The site on this Acinetobacter carboxypeptidase regulatory-like domain-containing protein posed a mixed chemical problem: a binder had to accommodate basic side chains, acidic loops, a hydrophobic patch and exposed strand backbone all at once.

Target sequence: MFCPRTPNQGFGRIKGNIKKMGQQYQYAKICCFDKASRLLLWEVSPTKNGAYHFRNIKEGVEYFIIAFDLNNQYNAVIQDNVVAK

The starting binder was an antibody Fv: VH: QVQLVQSGAEVKKPGSSVKVSCRASGGTSNNYTISWVRQAPGQGLEWMGGIYIDDGTPHYAQKFQGRVTITADASTSTAYMELSSLRSEDTAVYYCARDRPHESGFFTNYNNGFGYWGQGTLVTVSS VL: AIRMTQSPSSVSASVGDRVTITCRASQSISFFLAWYQQKPGKAPKLLIYSASTLQSGVPSRFSGSGSGTDFTLTISSLQPEDFATYYCQQYLRRPFTFGPGTKVDIK

Predicted starting complex, target first:
Amino acid sequence: MFCPRTPNQGFGRIKGNIKKMGQQYQYAKICCFDKASRLLLWEVSPTKNGAYHFRNIKEGVEYFIIAFDLNNQYNAVIQDNVVAK
Amino acid sequence: QVQLVQSGAEVKKPGSSVKVSCRASGGTSNNYTISWVRQAPGQGLEWMGGIYIDDGTPHYAQKFQGRVTITADASTSTAYMELSSLRSEDTAVYYCARDRPHESGFFTNYNNGFGYWGQGTLVTVSS
Amino acid sequence: AIRMTQSPSSVSASVGDRVTITCRASQSISFFLAWYQQKPGKAPKLLIYSASTLQSGVPSRFSGSGSGTDFTLTISSLQPEDFATYYCQQYLRRPFTFGPGTKVDIK
């Protein structure tokens, strides 16, 4: 198991939302991976409103992110080609 | 459904300041960034900076650091861009813009180009 | 800052022509490139993001390709409504820079 210890040190952010059947949904985990090494860097939970936020992410680095449904009703979803803004 | 509505055109004298507003409506979250992009007459587009609406943290292009101040009022979903010490070369249309969502299944990421734009605000700096 | 260039600066073409616009970055930006269309007096409109992903509602005659430093926007069969200026933009790192634009005139 590879868990992140620290975020990349920068001023960028990776942000988004979790929805289930069109409604905001909090029961998820969102994992951010370094694209080049494929190492898990950071794991966050959404807020009660389904928002998720990776802070202090180094700009100019390529990531991919995976979202998992903690209630196991939806398959995990990957989004590739992610950069902090 | 997402709309960005900007304040009206302004005519300013050199040395003064201008403050442009951008009110966001629609959408299902306040977890977004408003960026400011300007375009001088007959010229290209230039990113000035932006602000994370959820906590009001601004970020600036180095070219504008010290002259531009970007703020937000979360209660009205409005971002503001103030440019000080105006010069004639600051004559431009000023746009606010917001990242497009990329939706995959039950989850969305907002790091994908400027999908929503305000109508633009012409600021003319002349004596 | 990452410098973006575009070629050509302008083009005149007939309805039905294939139009190709190139964009070059001063250093690798991987796939973090967007294309915008702007008509006079209007805000830019996003056409393509991630170099090749078509924005919802954009006609399929628009396509994008490339990675790294060299990118292409293609309009496969030019229509009268495609008269506009086209901008590329990198969003890998701040400051997010735009190309100088390519003006497409339809005869």

Binder residues are labelled heavy or light, and numbering is sequential along each chain, not by an antibody scheme. Each trial tested a mutation on the parent sequence, meaning the best design up to that point. All structures and outcomes were computed, and none was measured experimentally.

Trial 1 made heavy N109T in CDR-H3, where the asparagine had rested against target I65. Predicted binding went up relative to the parent sequence, and the mutation was kept. The threonine packed against target Q79 and hydrogen-bonded to it, which apparently outweighed the loss of hydrogen bonds from heavy T28 and heavy S29 to target K19 and N17.

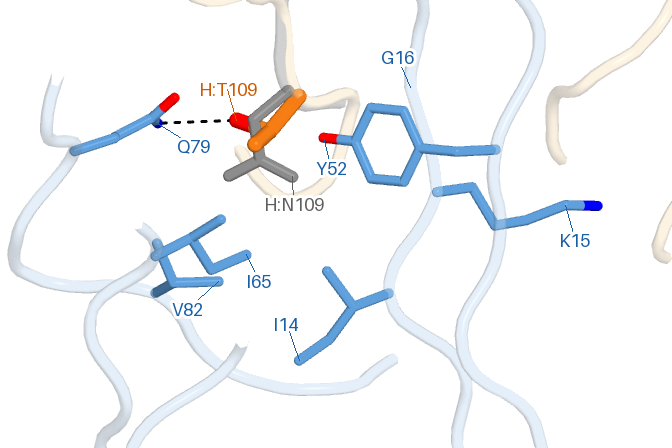
Heavy N109T, with the old side chain gray, the new one orange, and target residues including Y52, I65 and Q79 blue. Here and below, any dashes link polar atoms that lie close in one sampled model; the description keeps to bonds found in a majority of the models.

Trial 2, heavy Y52S in CDR-H2, replaced a tyrosine that lay against target R13 and hydrogen-bonded to the backbone of target K85. The mutation likely disfavored complex formation. Serine found a hydrogen bond to target K15 but was probably too short to keep either original contact, and heavy D54 lost its salt bridge to target R13.

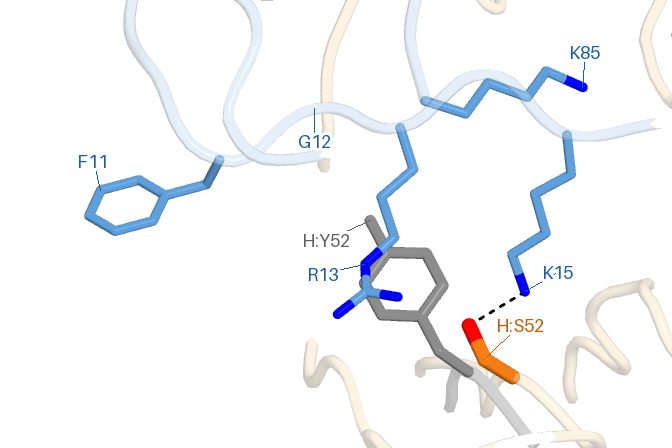
Heavy Y52S beside target R13, K15 and K85.

Trial 3 exchanged the same tyrosine, with its contacts to target R13 and K85, for aspartate. Introduced into this binder, heavy Y52D was a predicted setback. The aspartate formed salt bridges with target R13 and K15, but the bond to the target K85 backbone disappeared, as did the bridge from heavy D54 to target R13. Complementary charge seemed insufficient compensation.

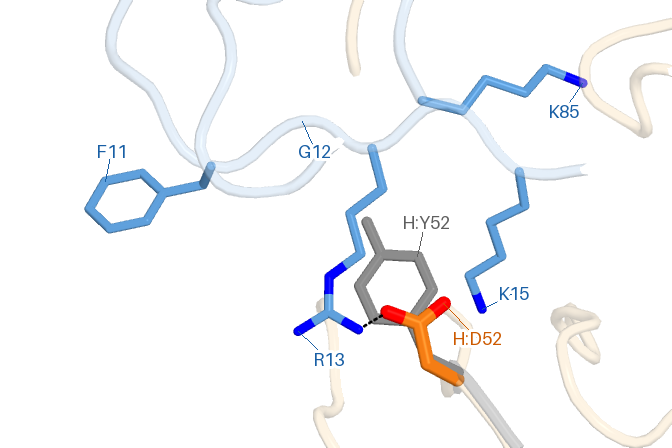
Heavy Y52D with target R13, K15 and K85.

Trial 4, heavy N31Y in CDR-H1, changed an asparagine that touched target K15 and A51 and hydrogen-bonded to the backbone of target G16 and Y52. For this variant, the computed affinity declined. Tyrosine packed against target K15, N17 and A51 but made neither backbone bond, suggesting that a well-placed amide mattered more than added surface.

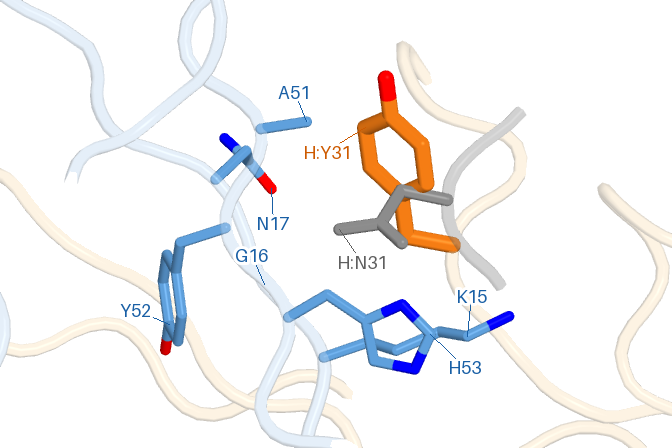
Heavy N31Y among target K15, G16, N17, A51 and Y52.

Trial 5 examined heavy F107M in CDR-H3, where the ring sat among target I18, Y52, I65, A67, V77 and Q79. Modelled binding was enhanced, and the mutation joined the parent sequence. Methionine kept all those neighbors, reached target I78 and gained a hydrogen bond from its backbone to target Q79. Its flexibility may have let the loop settle, since heavy S104 now bonded to the target I78 backbone and heavy T109 to target Y52.

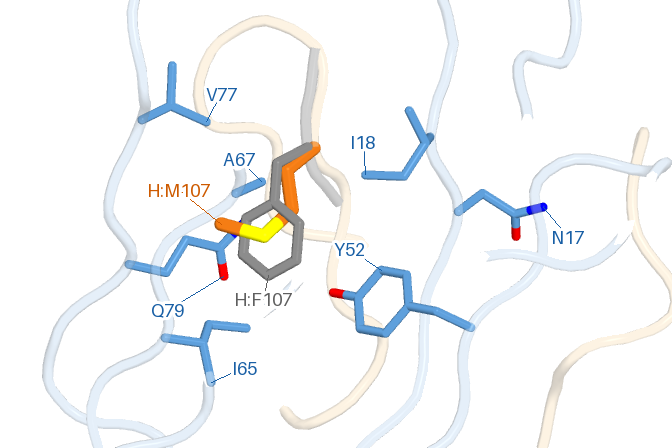
Heavy F107M among target I18, Y52, I65, A67, V77 and Q79.

Trial 6, heavy F106I, altered the adjacent phenylalanine, which contacted target I18, A67, F68, D69, Y74 and V77. Predicted binding fell below that of the parent sequence. Isoleucine retained the backbone pairing with target K19 and now packed against that residue, but lost target A67, F68 and V77. The smaller, branched side chain probably could not span the patch.

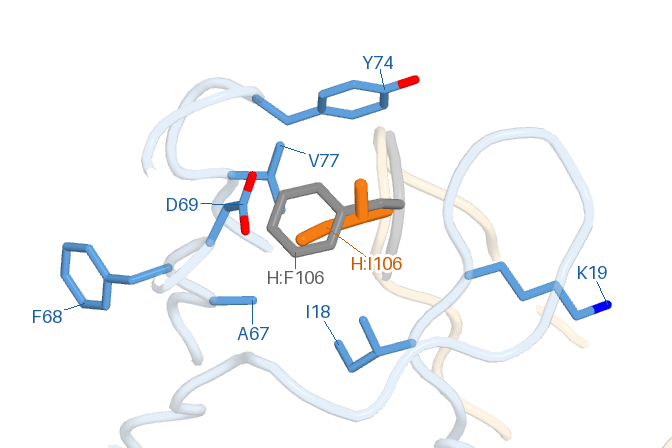
Heavy F106I with target I18, K19, A67, F68, D69, Y74 and V77.

Trial 7 made heavy T33D in CDR-H1, where threonine had hydrogen-bonded to target K15. This likely left complex formation about the same, and the parent sequence stood. A salt bridge to target K15 replaced the hydrogen bond, a gain perhaps offset by the cost of stripping water from the carboxylate.

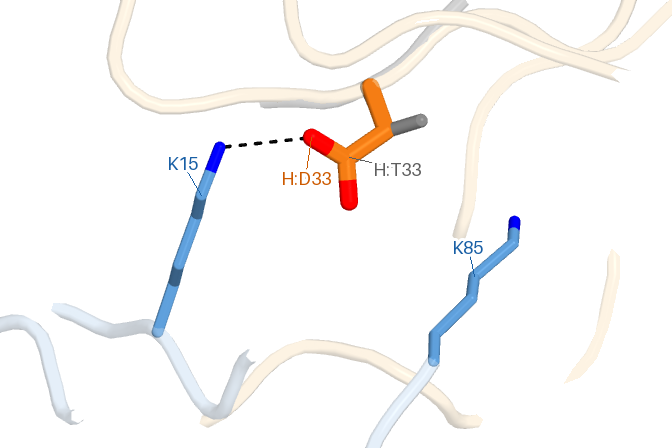
Heavy T33D near target K15 and K85.

Trial 8, light R94Y in CDR-L3, removed an arginine that formed a salt bridge with target E59 and a hydrogen bond to the target K85 backbone. In this binder, the change was an expected setback for binding. Tyrosine leaned on target K85 but supplied neither polar interaction, a plausible cause. Heavy D54 also lost its bridge to target R13.

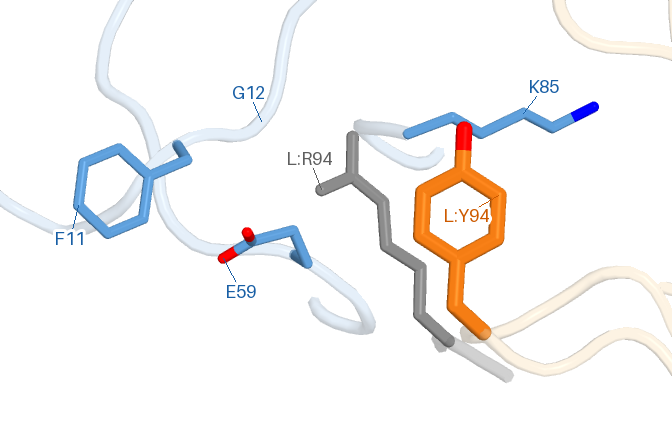
Light R94Y with target E59 and K85.

Trial 9, heavy N111T in CDR-H3, replaced an asparagine that hydrogen-bonded to the backbone of target R13, K15 and V83. The variant's predicted affinity held steady, and it was not carried forward. Threonine gave up those bonds and packed against target I14, so nonpolar contact may have balanced the loss.

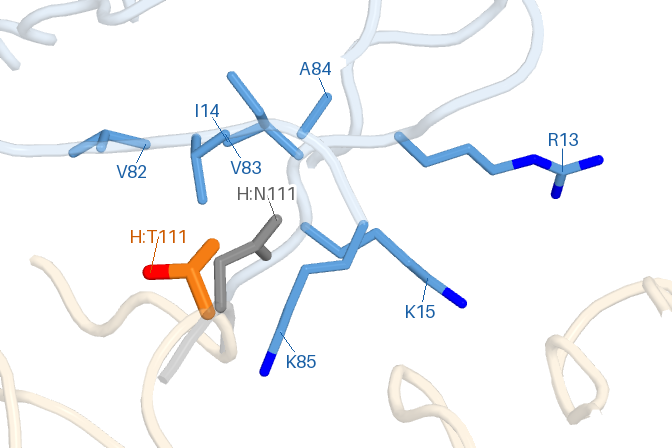
Heavy N111T among target R13, I14, K15 and V83.

Trial 10 examined heavy Y52M, at the tyrosine that now packed against both target R13 and K85 while bonding to the latter's backbone. Modelled binding was greatly diminished. Methionine touched target R13 and K15 but not K85. Heavy D54 lost its bridge to target R13, and both it and heavy N31 lost hydrogen bonds to target H53. This wider disruption might explain the size of the drop.

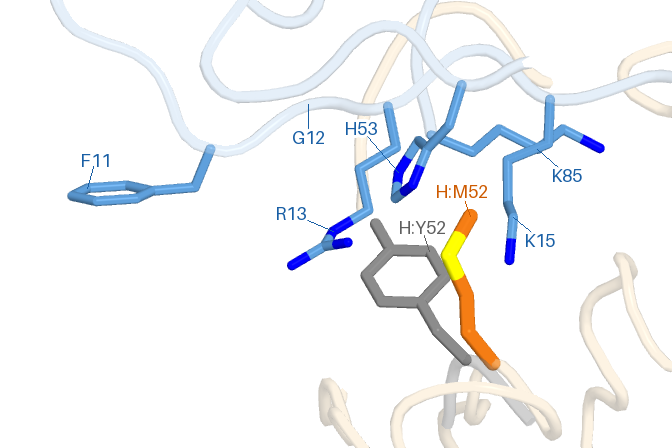
Heavy Y52M with target R13, K15, H53 and K85.

Trial 11 made light F32L in CDR-L1, where the ring lay across target E62, N81, V82 and V83. Computed binding was flat against the parent sequence, which was retained. Leucine kept these contacts except for target V82, suggesting that a smaller hydrophobic group could do much the same job.

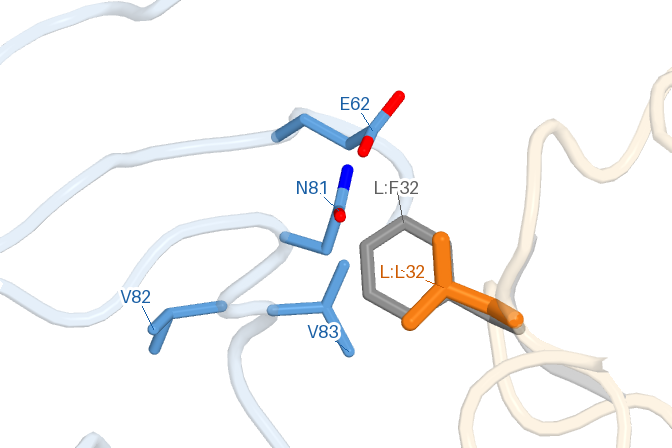
Light F32L beside target E62, N81, V82 and V83.

Trial 12, heavy D99T in CDR-H3, changed an aspartate that packed against target K85 and formed a salt bridge with it. The mutation was predicted to strongly disfavor complex formation. Threonine only grazed the lysine, so the position had apparently surrendered both charge pairing and packing with nothing in return.

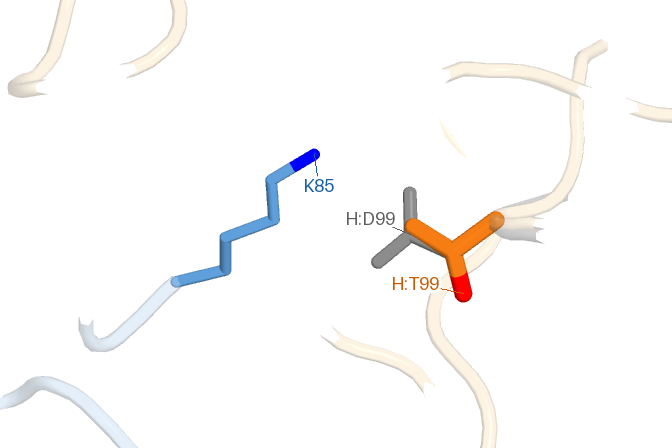
Heavy D99T and target K85.

Trial 13 put tryptophan in place of that same aspartate, the salt-bridge partner of target K85. Introduced here, heavy D99W was a predicted improvement for binding and entered the parent sequence. Tryptophan packed against target K85, while heavy N111 traded bonds to the backbone of target R13 and V83 for bonds to target K85 and the target N81 backbone. Taken with the threonine result, this suggested that substantial contact with the lysine mattered more than negative charge.

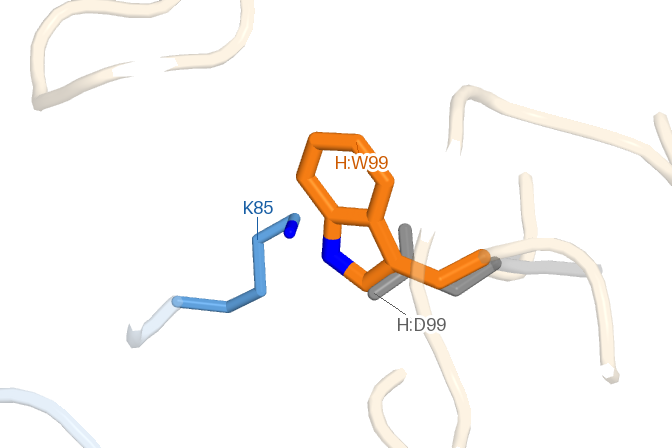
Heavy D99W and target K85.

Trial 14, heavy Y52I, again replaced the tyrosine that contacted target R13 and K85. For this variant, the expected affinity declined. Isoleucine touched target R13 and K15 but lost target K85, and heavy D54 lost its salt bridges to target R13, K15 and R55. As with the other replacements, the likely cost lay in missing the target K85 backbone and unsettling heavy D54.

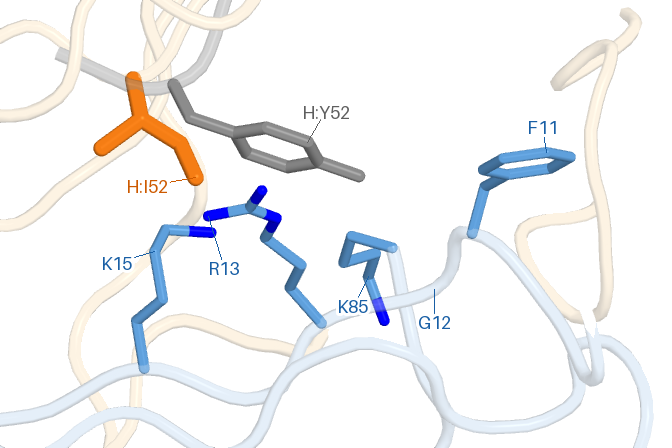
Heavy Y52I beside target R13, K15 and K85.

Trial 15 examined heavy I53Q in CDR-H2, where isoleucine only brushed target K15. Predicted binding was essentially unaffected, and the mutation was not kept. Glutamine made no lasting contact with the target, so this side chain probably contributed little.

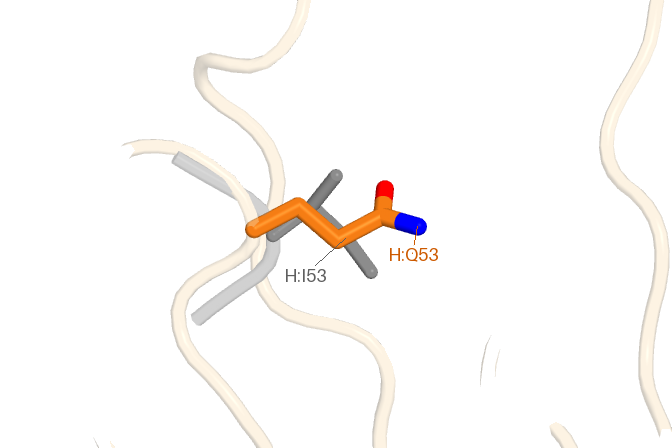
Heavy I53Q, with no target residue near enough to be drawn.

The best design overall carried heavy N109T, heavy F107M and heavy D99W. It was predicted to bind far better than the start, and its interface was modelled with confidence.

Final sequence: VH: QVQLVQSGAEVKKPGSSVKVSCRASGGTSNNYTISWVRQAPGQGLEWMGGIYIDDGTPHYAQKFQGRVTITADASTSTAYMELSSLRSEDTAVYYCARWRPHESGFMTTYNNGFGYWGQGTLVTVSS VL: AIRMTQSPSSVSASVGDRVTITCRASQSISFFLAWYQQKPGKAPKLLIYSASTLQSGVPSRFSGSGSGTDFTLTISSLQPEDFATYYCQQYLRRPFTFGPGTKVDIK

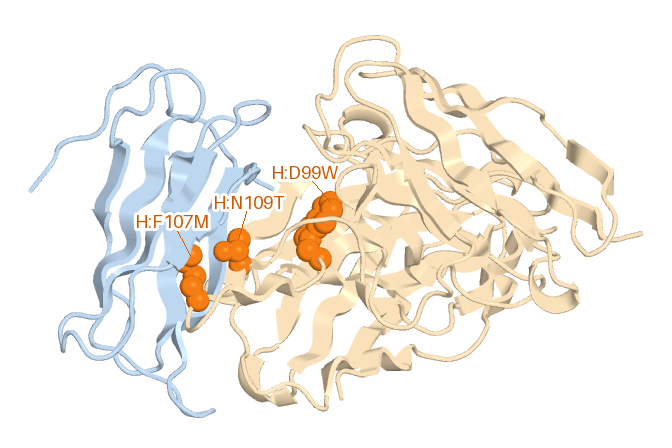
The whole final complex, with the target pale blue, the binder pale orange and the side chains that differ from the start as orange spheres.

Against this target, the predictions favored a CDR-H3 that covered the hydrophobic patch with an aromatic ring at heavy 106 and a flexible methionine at heavy 107, offered a threonine at heavy 109 to target Q79 and Y52, and laid a tryptophan at heavy 99 against target K85. Around that core they favored specific polar partners: asparagine at heavy 31 for the strand backbone, arginine at light 94 for target E59, and tyrosine at heavy 52 for the target K85 backbone, with nearby heavy D54 paired to target R13. Heavy 33, heavy 53, heavy 111 and light 32 each tolerated the one alternative tried. The changes to avoid, by these predictions, were replacing heavy Y52, shrinking heavy F106, leaving heavy 99 small and neutral, and trading the polar bonds of heavy N31 or light R94 for aromatic bulk.